Designing a minibinder against a DUF3151 family protein

The site on this target, a DUF3151 family protein from Actinomycetota, mixes methionines, valines and aromatic rings with arginines and acidic groups. A binder must cover the greasy parts of this mostly helical surface without burying charges that lack partners.

Target sequence: MSANVNLSGVGPADMRLPEVDTQLTAALDSALNQCDRDRRSAVVQLVAANPTYLEGWAWMGALGRDTMDSYMAYRVGYHRGLDALRGNGWKGSGYVRWSHLPNRGFLKCLQGLAKTSRLIGDNAEADRCEQFLLQLDPSHTF

Starting binder, 65 residues: MTEDEVYLIMVAESAASTFKDKKGDEGSLDEKLIDELLKEAQKIHKNNPDKSFSDIFLEVKKKFS

Predicted complex (target, then binder):
């Protein structure tokens, strides 16, 4: 358990982002099933229509044409993810667990940011992101 | 919005994020700074249609650093 556990047995609550509209998850699946040539553009169009959809930003990062392209997408998704957490009551210390599917878009963006930060040589940022992932879900291997 | 608009917003927001995150500031991104970065990114894109968004990002960061 993290060092932030409250001794009274009432620790930080798990943060559970709201369920994503199934029409949106179906639209993402459809975009990802496009041929290799069209897939990235289909995901970009989905994000254009749904700019707070965190899994969309994570896939823009995964489908980035170069490291900087991926890095930028992951950074946007990461910060929009932080906004979503705070908008749902997160105070900076609650767990954000991978086992809760709606959390995965944010966690993928943070993991992608860690990896791309490492690749561009920003090791301090990569270390920060990796430590943050461990804080958010210490029971999951990222 | 268009694909190019998505990428230009991505440039502006990620650049603003790098300034804030280096300082350890946990607040929301600075909307006024994002607007300034977006205007510059749009200008570079319009004047240099063959320049990649990755290169626009690096140029915008350099100008505002």
């Amino acid at each position: 358990m993290s060092a932030n556990v409250n001794l009274s047995g009432v620790g930080p609550a798990d943060m559970r982002l709201p369920e994503v509209d199934t029409q949106l998850t179906a639209a993402l699946d459809s975009a990802l099933n496009q041929c290799d040539r069209d897939r990235r553009s289909a995901v970009v169009q989905l994000v254009a229509a749904n700019p707070t959809y965190l899994e969309g930003w994570a896939w823009m990062g995964a489908l980035g044409r170069d490291t900087m392209d991926s890095y930028m997408a992951y950074r946007v998704g990461y910060h929009r993810g932080l906004d979503a957490l705070r908008g749902n009551g997160w105070k900076g210390s609650g767990y954000v667990r991978w086992s809760h599917l709606p959390n995965r878009g944010f966690l993928k963006c943070l993991q992608g940011l860690a990896k791309t930060s490492r690749l561009i040589g920003d090791n301090a940022e990569a270390d920060r992101c990796e430590q943050f992932l461990l804080q958010l879900d210490p029971s999951h291997t990222f | 919005m268009t694909e190019d608009e998505v990428y230009l917003i991505m440039v502006a927001e990620s650049a603003a994020s790098t300034f804030k995150d280096k300082k350890g500031d946990e607040g929301s991104l600075d909307e006024k700074l994002i607007d300034e970065l977006l205007k510059e990114a749009q200008k570079i894109h319009k004047n240099n249609p063959d320049k990649s968004f990755s290169d626009i990002f690096l140029e915008v960061k350099k100008k505002f650093s």

Initially, the binder's first helix runs from target Val44 past Met72 to His79, while its third helix meets target Met68 and Tyr71. All structures and binding effects here are inferred by computation rather than observed. Each mutant is compared with the working design, the best so far, and its mutations carry forward only where stated.

Problem: Is leucine 29 to valine a good idea or a bad idea for binding?

Solution: A good idea, as predicted affinity rises. Either loop residue rests against target His79, and binder Ser17 loses its hydrogen bond to that histidine, so the contacts do not explain the gain. Val29 joins the working design.

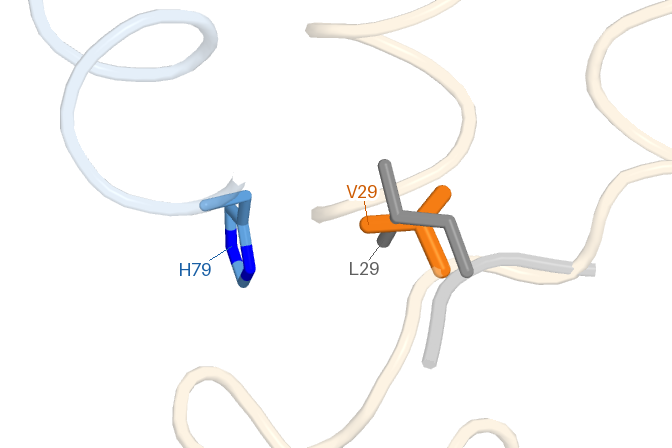
Leucine 29 to valine beside target His79, with the old side chain gray, the new one orange and the target's residues blue. Each close-up shows one of several predicted models, with close polar atoms joined by dashes; only those that persist from model to model count as bonds in the text.

Problem: How do isoleucine 9 to tyrosine, serine 14 to methionine and valine 29 to isoleucine rate together?

Solution: Most likely very harmful, with no reliable complex predicted. Binder Ile9 only grazes target Arg80 and Val29 meets target His79, while Ser14 sits against target Met72 and Arg75. Methionine may crowd that last spot, though no mutation is isolated.

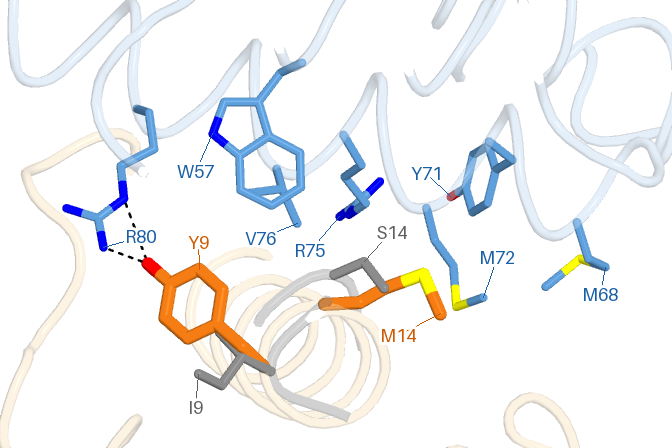
Serine 14 to methionine and isoleucine 9 to tyrosine, near target Met72, Arg75 and Arg80.

Problem: Would the lysine 22 to arginine mutant outcompete the working design?

Solution: Plausibly not; they are modelled as evenly matched. Neither positive side chain holds a steady target contact, and binder Val6 parts from target Met60 at no evident cost.

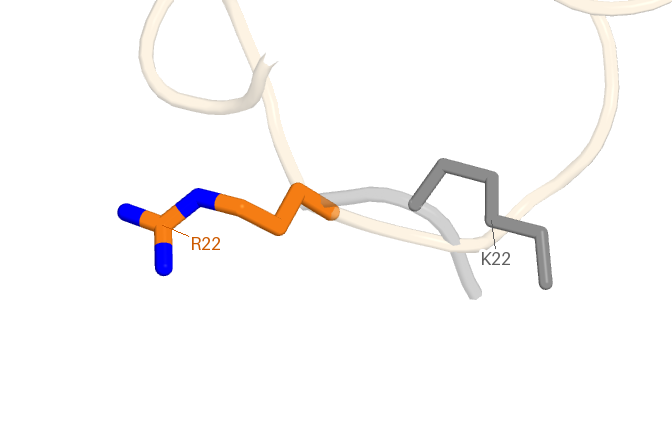
Lysine 22 to arginine, with no target residue close enough to draw.

Problem: Would the asparagine 47 to aspartate mutant bind less well than the working design?

Solution: No, it is expected to bind about as well. Neither residue engages the target from the binder's second helix, so the added charge probably matters little.

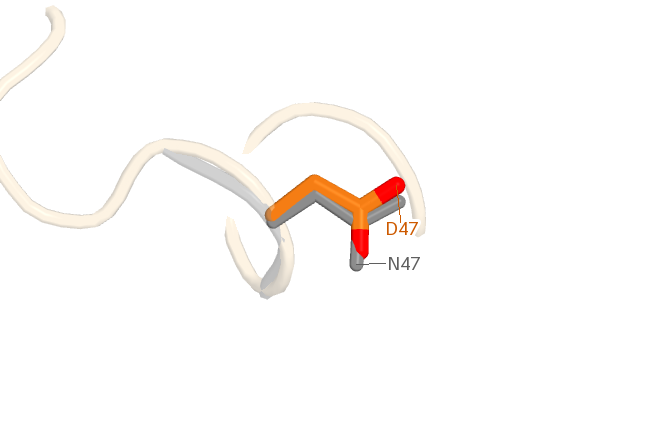
Asparagine 47 to aspartate, with no target residue nearby.

Problem: Good or bad for binding: tyrosine 7 to arginine, valine 29 to alanine and phenylalanine 57 to serine?

Solution: Very bad, by prediction. Binder Tyr7 lies against target Val44, Met60 and Arg65; arginine instead pairs with target Asp69 but approaches the like charge of Arg40. Ala29 loses target His79, and Ser57 keeps target Met72 but loses Met68 and Tyr71. A salt bridge apparently cannot replace so much packing.

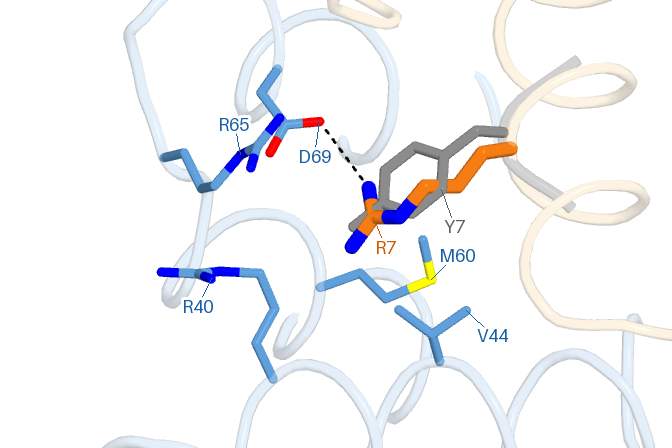
Tyrosine 7 to arginine among target Arg40, Val44, Met60, Arg65 and Asp69.

Problem: Is glutamate 26 to threonine a good idea or a bad one?

Solution: Neither, really, as predicted binding holds steady. This loop position keeps its backbone hydrogen bond to target Arg86, which needs no particular side chain. Threonine adds contact with target Trp90 and Phe132, without clear benefit.

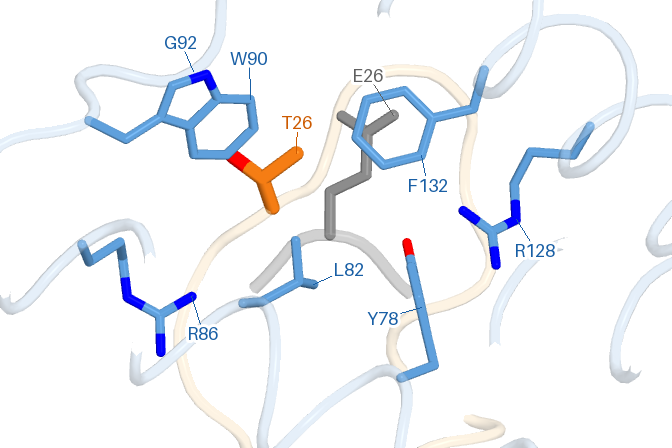
Glutamate 26 to threonine near target Arg86, Trp90 and Phe132.

Problem: How do threonine 18 to isoleucine, aspartate 25 to phenylalanine, glutamate 26 to proline and glycine 27 to aspartate rate?

Solution: Harmful to predicted binding, most likely. Phe25 reaches target Trp90, Gly92 and Phe132, and Pro26 meets target Leu82. However, Asp25's salt bridges to target Arg75 and Arg128 disappear, binder positions 14 and 18 lose that same Arg75, and Asp27 finds no partner. These losses, or a stiffer loop, may outweigh the new packing.

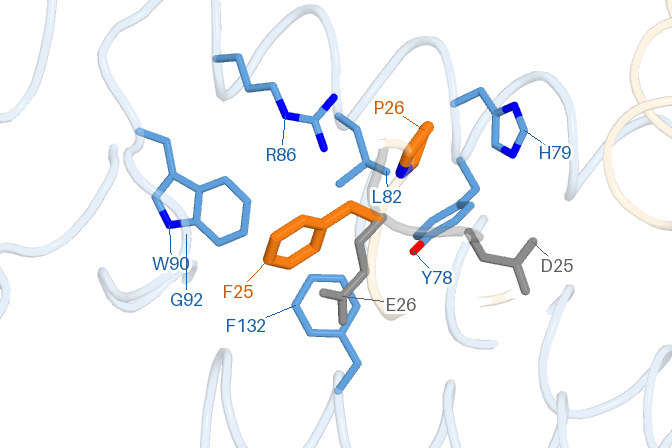
Aspartate 25 to phenylalanine and glutamate 26 to proline, near target Leu82, Arg86, Trp90 and Phe132.

Problem: Would a mutant with glutamate 3 to glycine, tyrosine 7 to glutamine and glutamate 13 to aspartate outcompete the working design?

Solution: No, it is predicted to lose heavily. Gly3 gives up a hydrogen bond to target Ser41, and Gln7 no longer covers target Val44 and Met60. Asp13 preserves the salt bridge to target Arg80 and adds a hydrogen bond to His79, so the other two mutations are likelier causes.

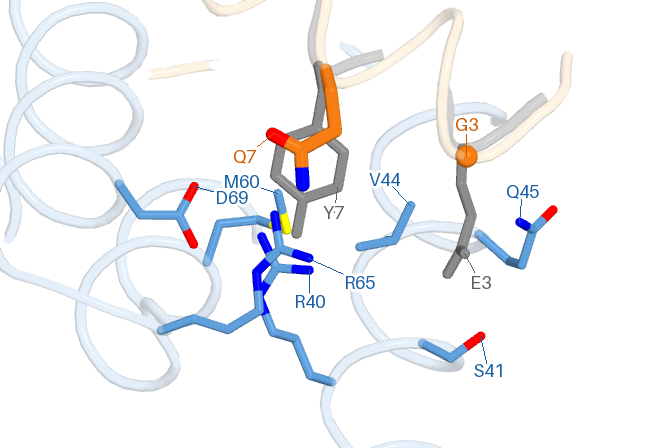
Tyrosine 7 to glutamine and glutamate 3 to glycine, near target Ser41, Val44 and Met60.

Problem: Would a mutant with glycine 24 to leucine, aspartate 25 to asparagine and glutamate 26 to aspartate bind less well?

Solution: No, about as well in the model. Leu24 finds no steady partner. Asn25 loses the salt bridges to target Arg75 and Arg128, while Asp26 gains one with target Arg86. Elsewhere, binder Met1 and Glu3 gain contacts as Val6 and Tyr7 lose some, so the changes may cancel.

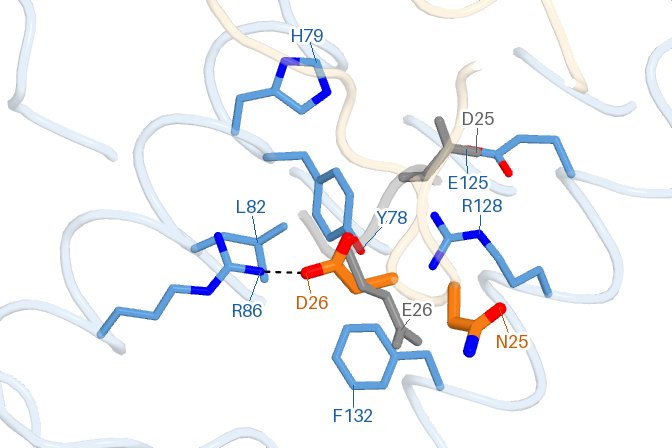
Glutamate 26 to aspartate and aspartate 25 to asparagine, near target Tyr78, Arg86 and Arg128.

Problem: Good or bad for binding: serine 14 to tyrosine, serine 17 to glutamine and phenylalanine 57 to leucine?

Solution: Very bad in the prediction, which finds no trustworthy placement. Both serines sit against target Arg75, so larger residues may hold the helix away. Leucine also removes the ring covering target Met68, Tyr71 and Met72, leaving the cause uncertain.

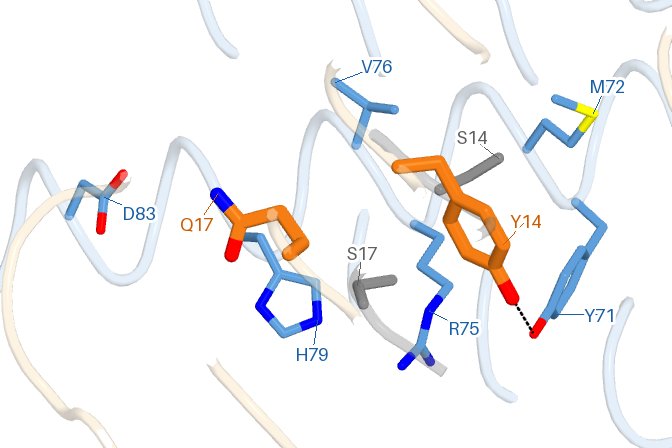
Serine 14 to tyrosine and serine 17 to glutamine, near target Met72, Arg75 and His79.

Problem: Are valine 11 to leucine, serine 17 to alanine, lysine 23 to glycine and aspartate 25 to tyrosine a good idea or a bad one?

Solution: A good idea, as computed affinity rises. Leu11 still meets target Met72, Ala17 nestles against target Arg75 and His79 without serine's hydrogen bonding, and Gly23 skims target Arg128. Tyr25 trades salt bridges for contact with target Trp90 and Phe132 and a backbone hydrogen bond to Arg86. Aromatic packing and relief of repulsion from target Glu125 may help, but credit cannot be divided. All four mutations enter the working design.

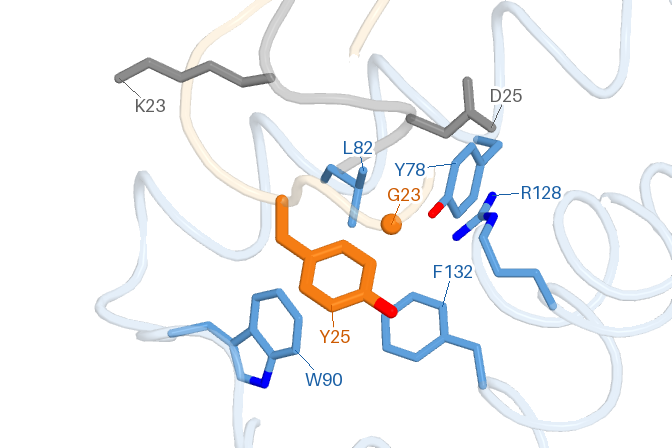
Aspartate 25 to tyrosine and lysine 23 to glycine near target Trp90, Arg128 and Phe132, with the old binder laid onto the new pose.

Problem: How do tyrosine 7 to phenylalanine, alanine 17 to isoleucine, glutamate 26 to glutamine and valine 29 to methionine rate?

Solution: Most likely very harmful, and the modelled complex is unreliable. Phenylalanine lacks the hydroxyl with which Tyr7 probably bonds to target Arg40, while bulkier residues at binder positions 17 and 29 could crowd target His79. Glu26 only brushes target Arg86, making its replacement a weaker suspect.

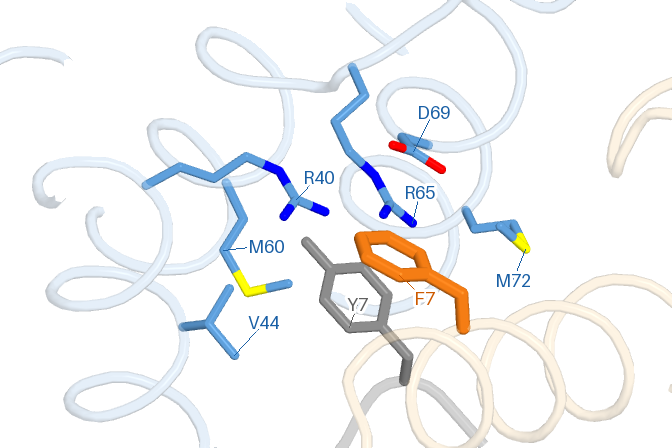
Tyrosine 7 to phenylalanine near target Arg40, Val44 and Met60.

Problem: Would a mutant with tyrosine 7 to phenylalanine, leucine 11 to arginine and glutamate 26 to valine outcompete the working design?

Solution: No, it is expected to lose badly, with no dependable bound structure. The Tyr7 hydroxyl is missing again, but Arg11 also puts a charge where leucine meets the nonpolar target Met72. Either could matter, and Val26 is not ruled out.

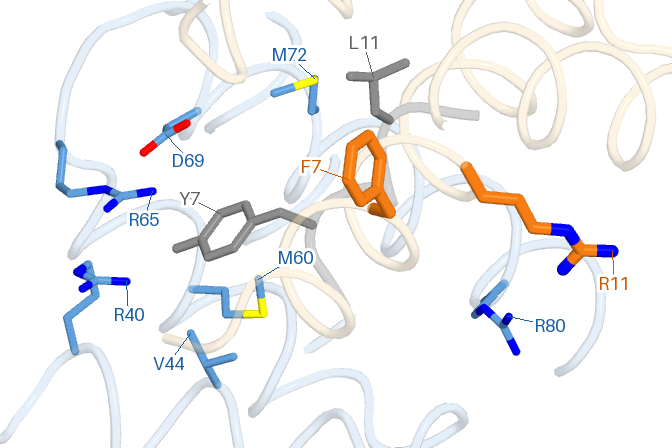
Tyrosine 7 to phenylalanine and leucine 11 to arginine near target Arg40 and Met72, with the mutant laid onto the earlier design's pose.

Problem: Would a mutant with serine 14 to alanine, lysine 20 to histidine and lysine 51 to methionine bind less well?

Solution: No, predicted binding is about the same. Ala14 keeps target Met72 but loses Arg75, His20 has less contact than lysine with target His79, and binder position 51 stays unengaged. Position 14 seems to manage without a hydroxyl.

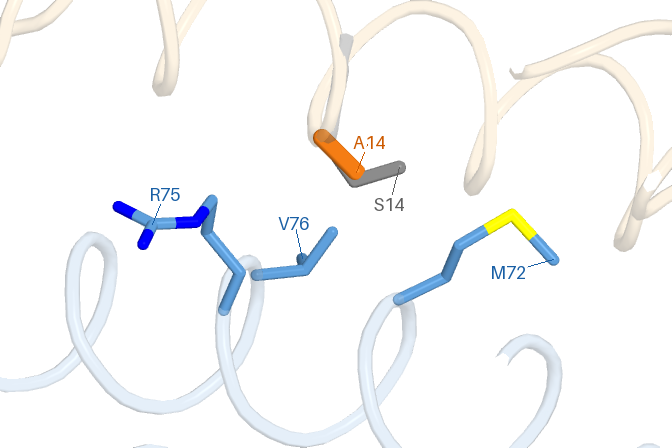
Serine 14 to alanine beside target Met72, Arg75 and Val76.

Problem: Good or bad for binding: glutamate 3 to tyrosine, serine 14 to tyrosine, tyrosine 25 to leucine and phenylalanine 57 to methionine?

Solution: Very bad, as modelled. Tyr3 forfeits salt bridges to target Arg40 and Arg65, Leu25 loses target Trp90, and Met57 retains none of phenylalanine's contacts. Tyr14 lies against target Tyr71 and Met72, and the binder shifts, perhaps to make room for that ring.

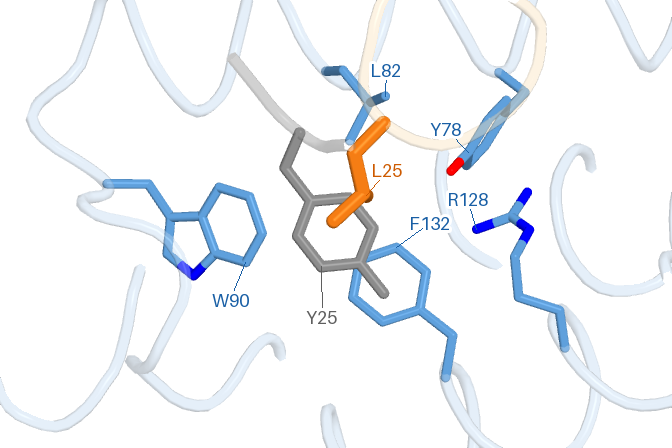
Tyrosine 25 to leucine near target Trp90 and Phe132.

Problem: Are leucine 11 to valine, threonine 18 to valine and lysine 61 to leucine a good idea or a bad one?

Solution: A good idea, with higher predicted affinity. Where Thr18 only grazes target Tyr71 and Arg75, valine settles against both, and a methyl in place of a hydroxyl plausibly suits the ring and the arginine's carbon stem. Binder Asp21 also gains a salt bridge to target Arg75 and a hydrogen bond to His79, though Tyr25 loses its bond to target Arg86. Val11 keeps target Met72, and position 61 has no steady contact. No mutation is isolated, and all three are kept.

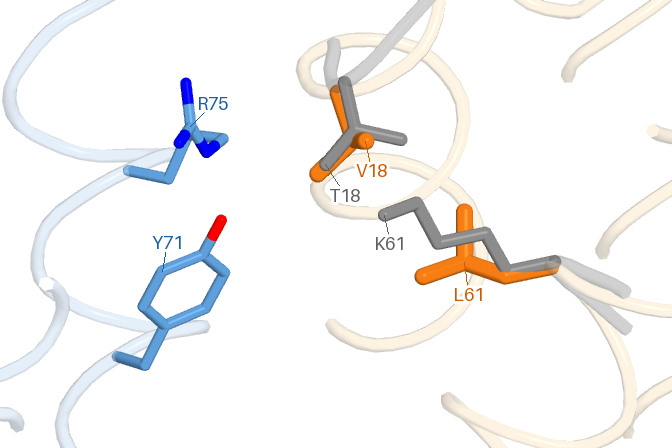
Threonine 18 to valine and lysine 61 to leucine, with target Tyr71 and Arg75.

This mutant is the best design overall, with a confidently modelled interface and far better predicted binding than the start. Its new residues are Ala17, Val18, Gly23, Tyr25, Val29 and Leu61.

Final binder: MTEDEVYLIMVAESAAAVFKDKGGYEGSVDEKLIDELLKEAQKIHKNNPDKSFSDIFLEVLKKFS

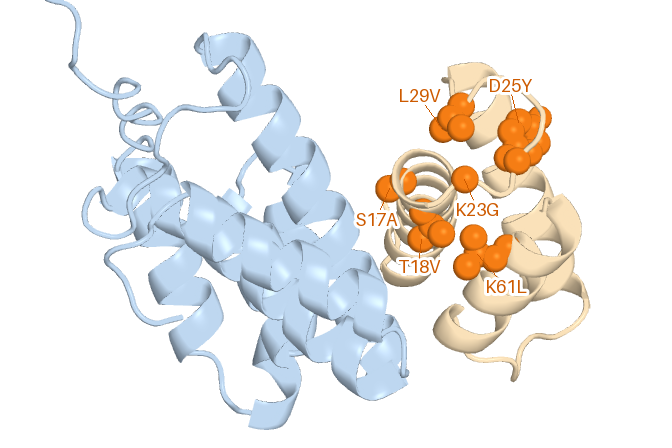
The final complex, with the target pale blue, the binder pale orange and side chains that differ from the start as orange spheres.

The predictions favor a nonpolar core: binder Val6 and Tyr7 over target Val44, Met10 against target Trp57 and Met60, Val11 and Phe57 on target Met72, and Val18 on target Tyr71. They favor small residues where the first helix passes target Met72 and Arg75, with serine or alanine at binder positions 14 and 17. Around this core, binder Glu3, Glu13 and Asp21 pair with target Arg40, Arg80 and Arg75 respectively, Lys22 pairs with target Asp122, and Ser54 hydrogen bonds to target Asp66.

The binder loop tolerates some variety at positions 24 to 26, and although Tyr25 and Val29 arrive with predicted gains, neither holds a steady contact in the final model. The predictions disfavor bulk at binder positions 14 and 17, arginine at 11, and replacement of Glu3, Tyr7 or Phe57, though each warning rests on mutants carrying several mutations at once.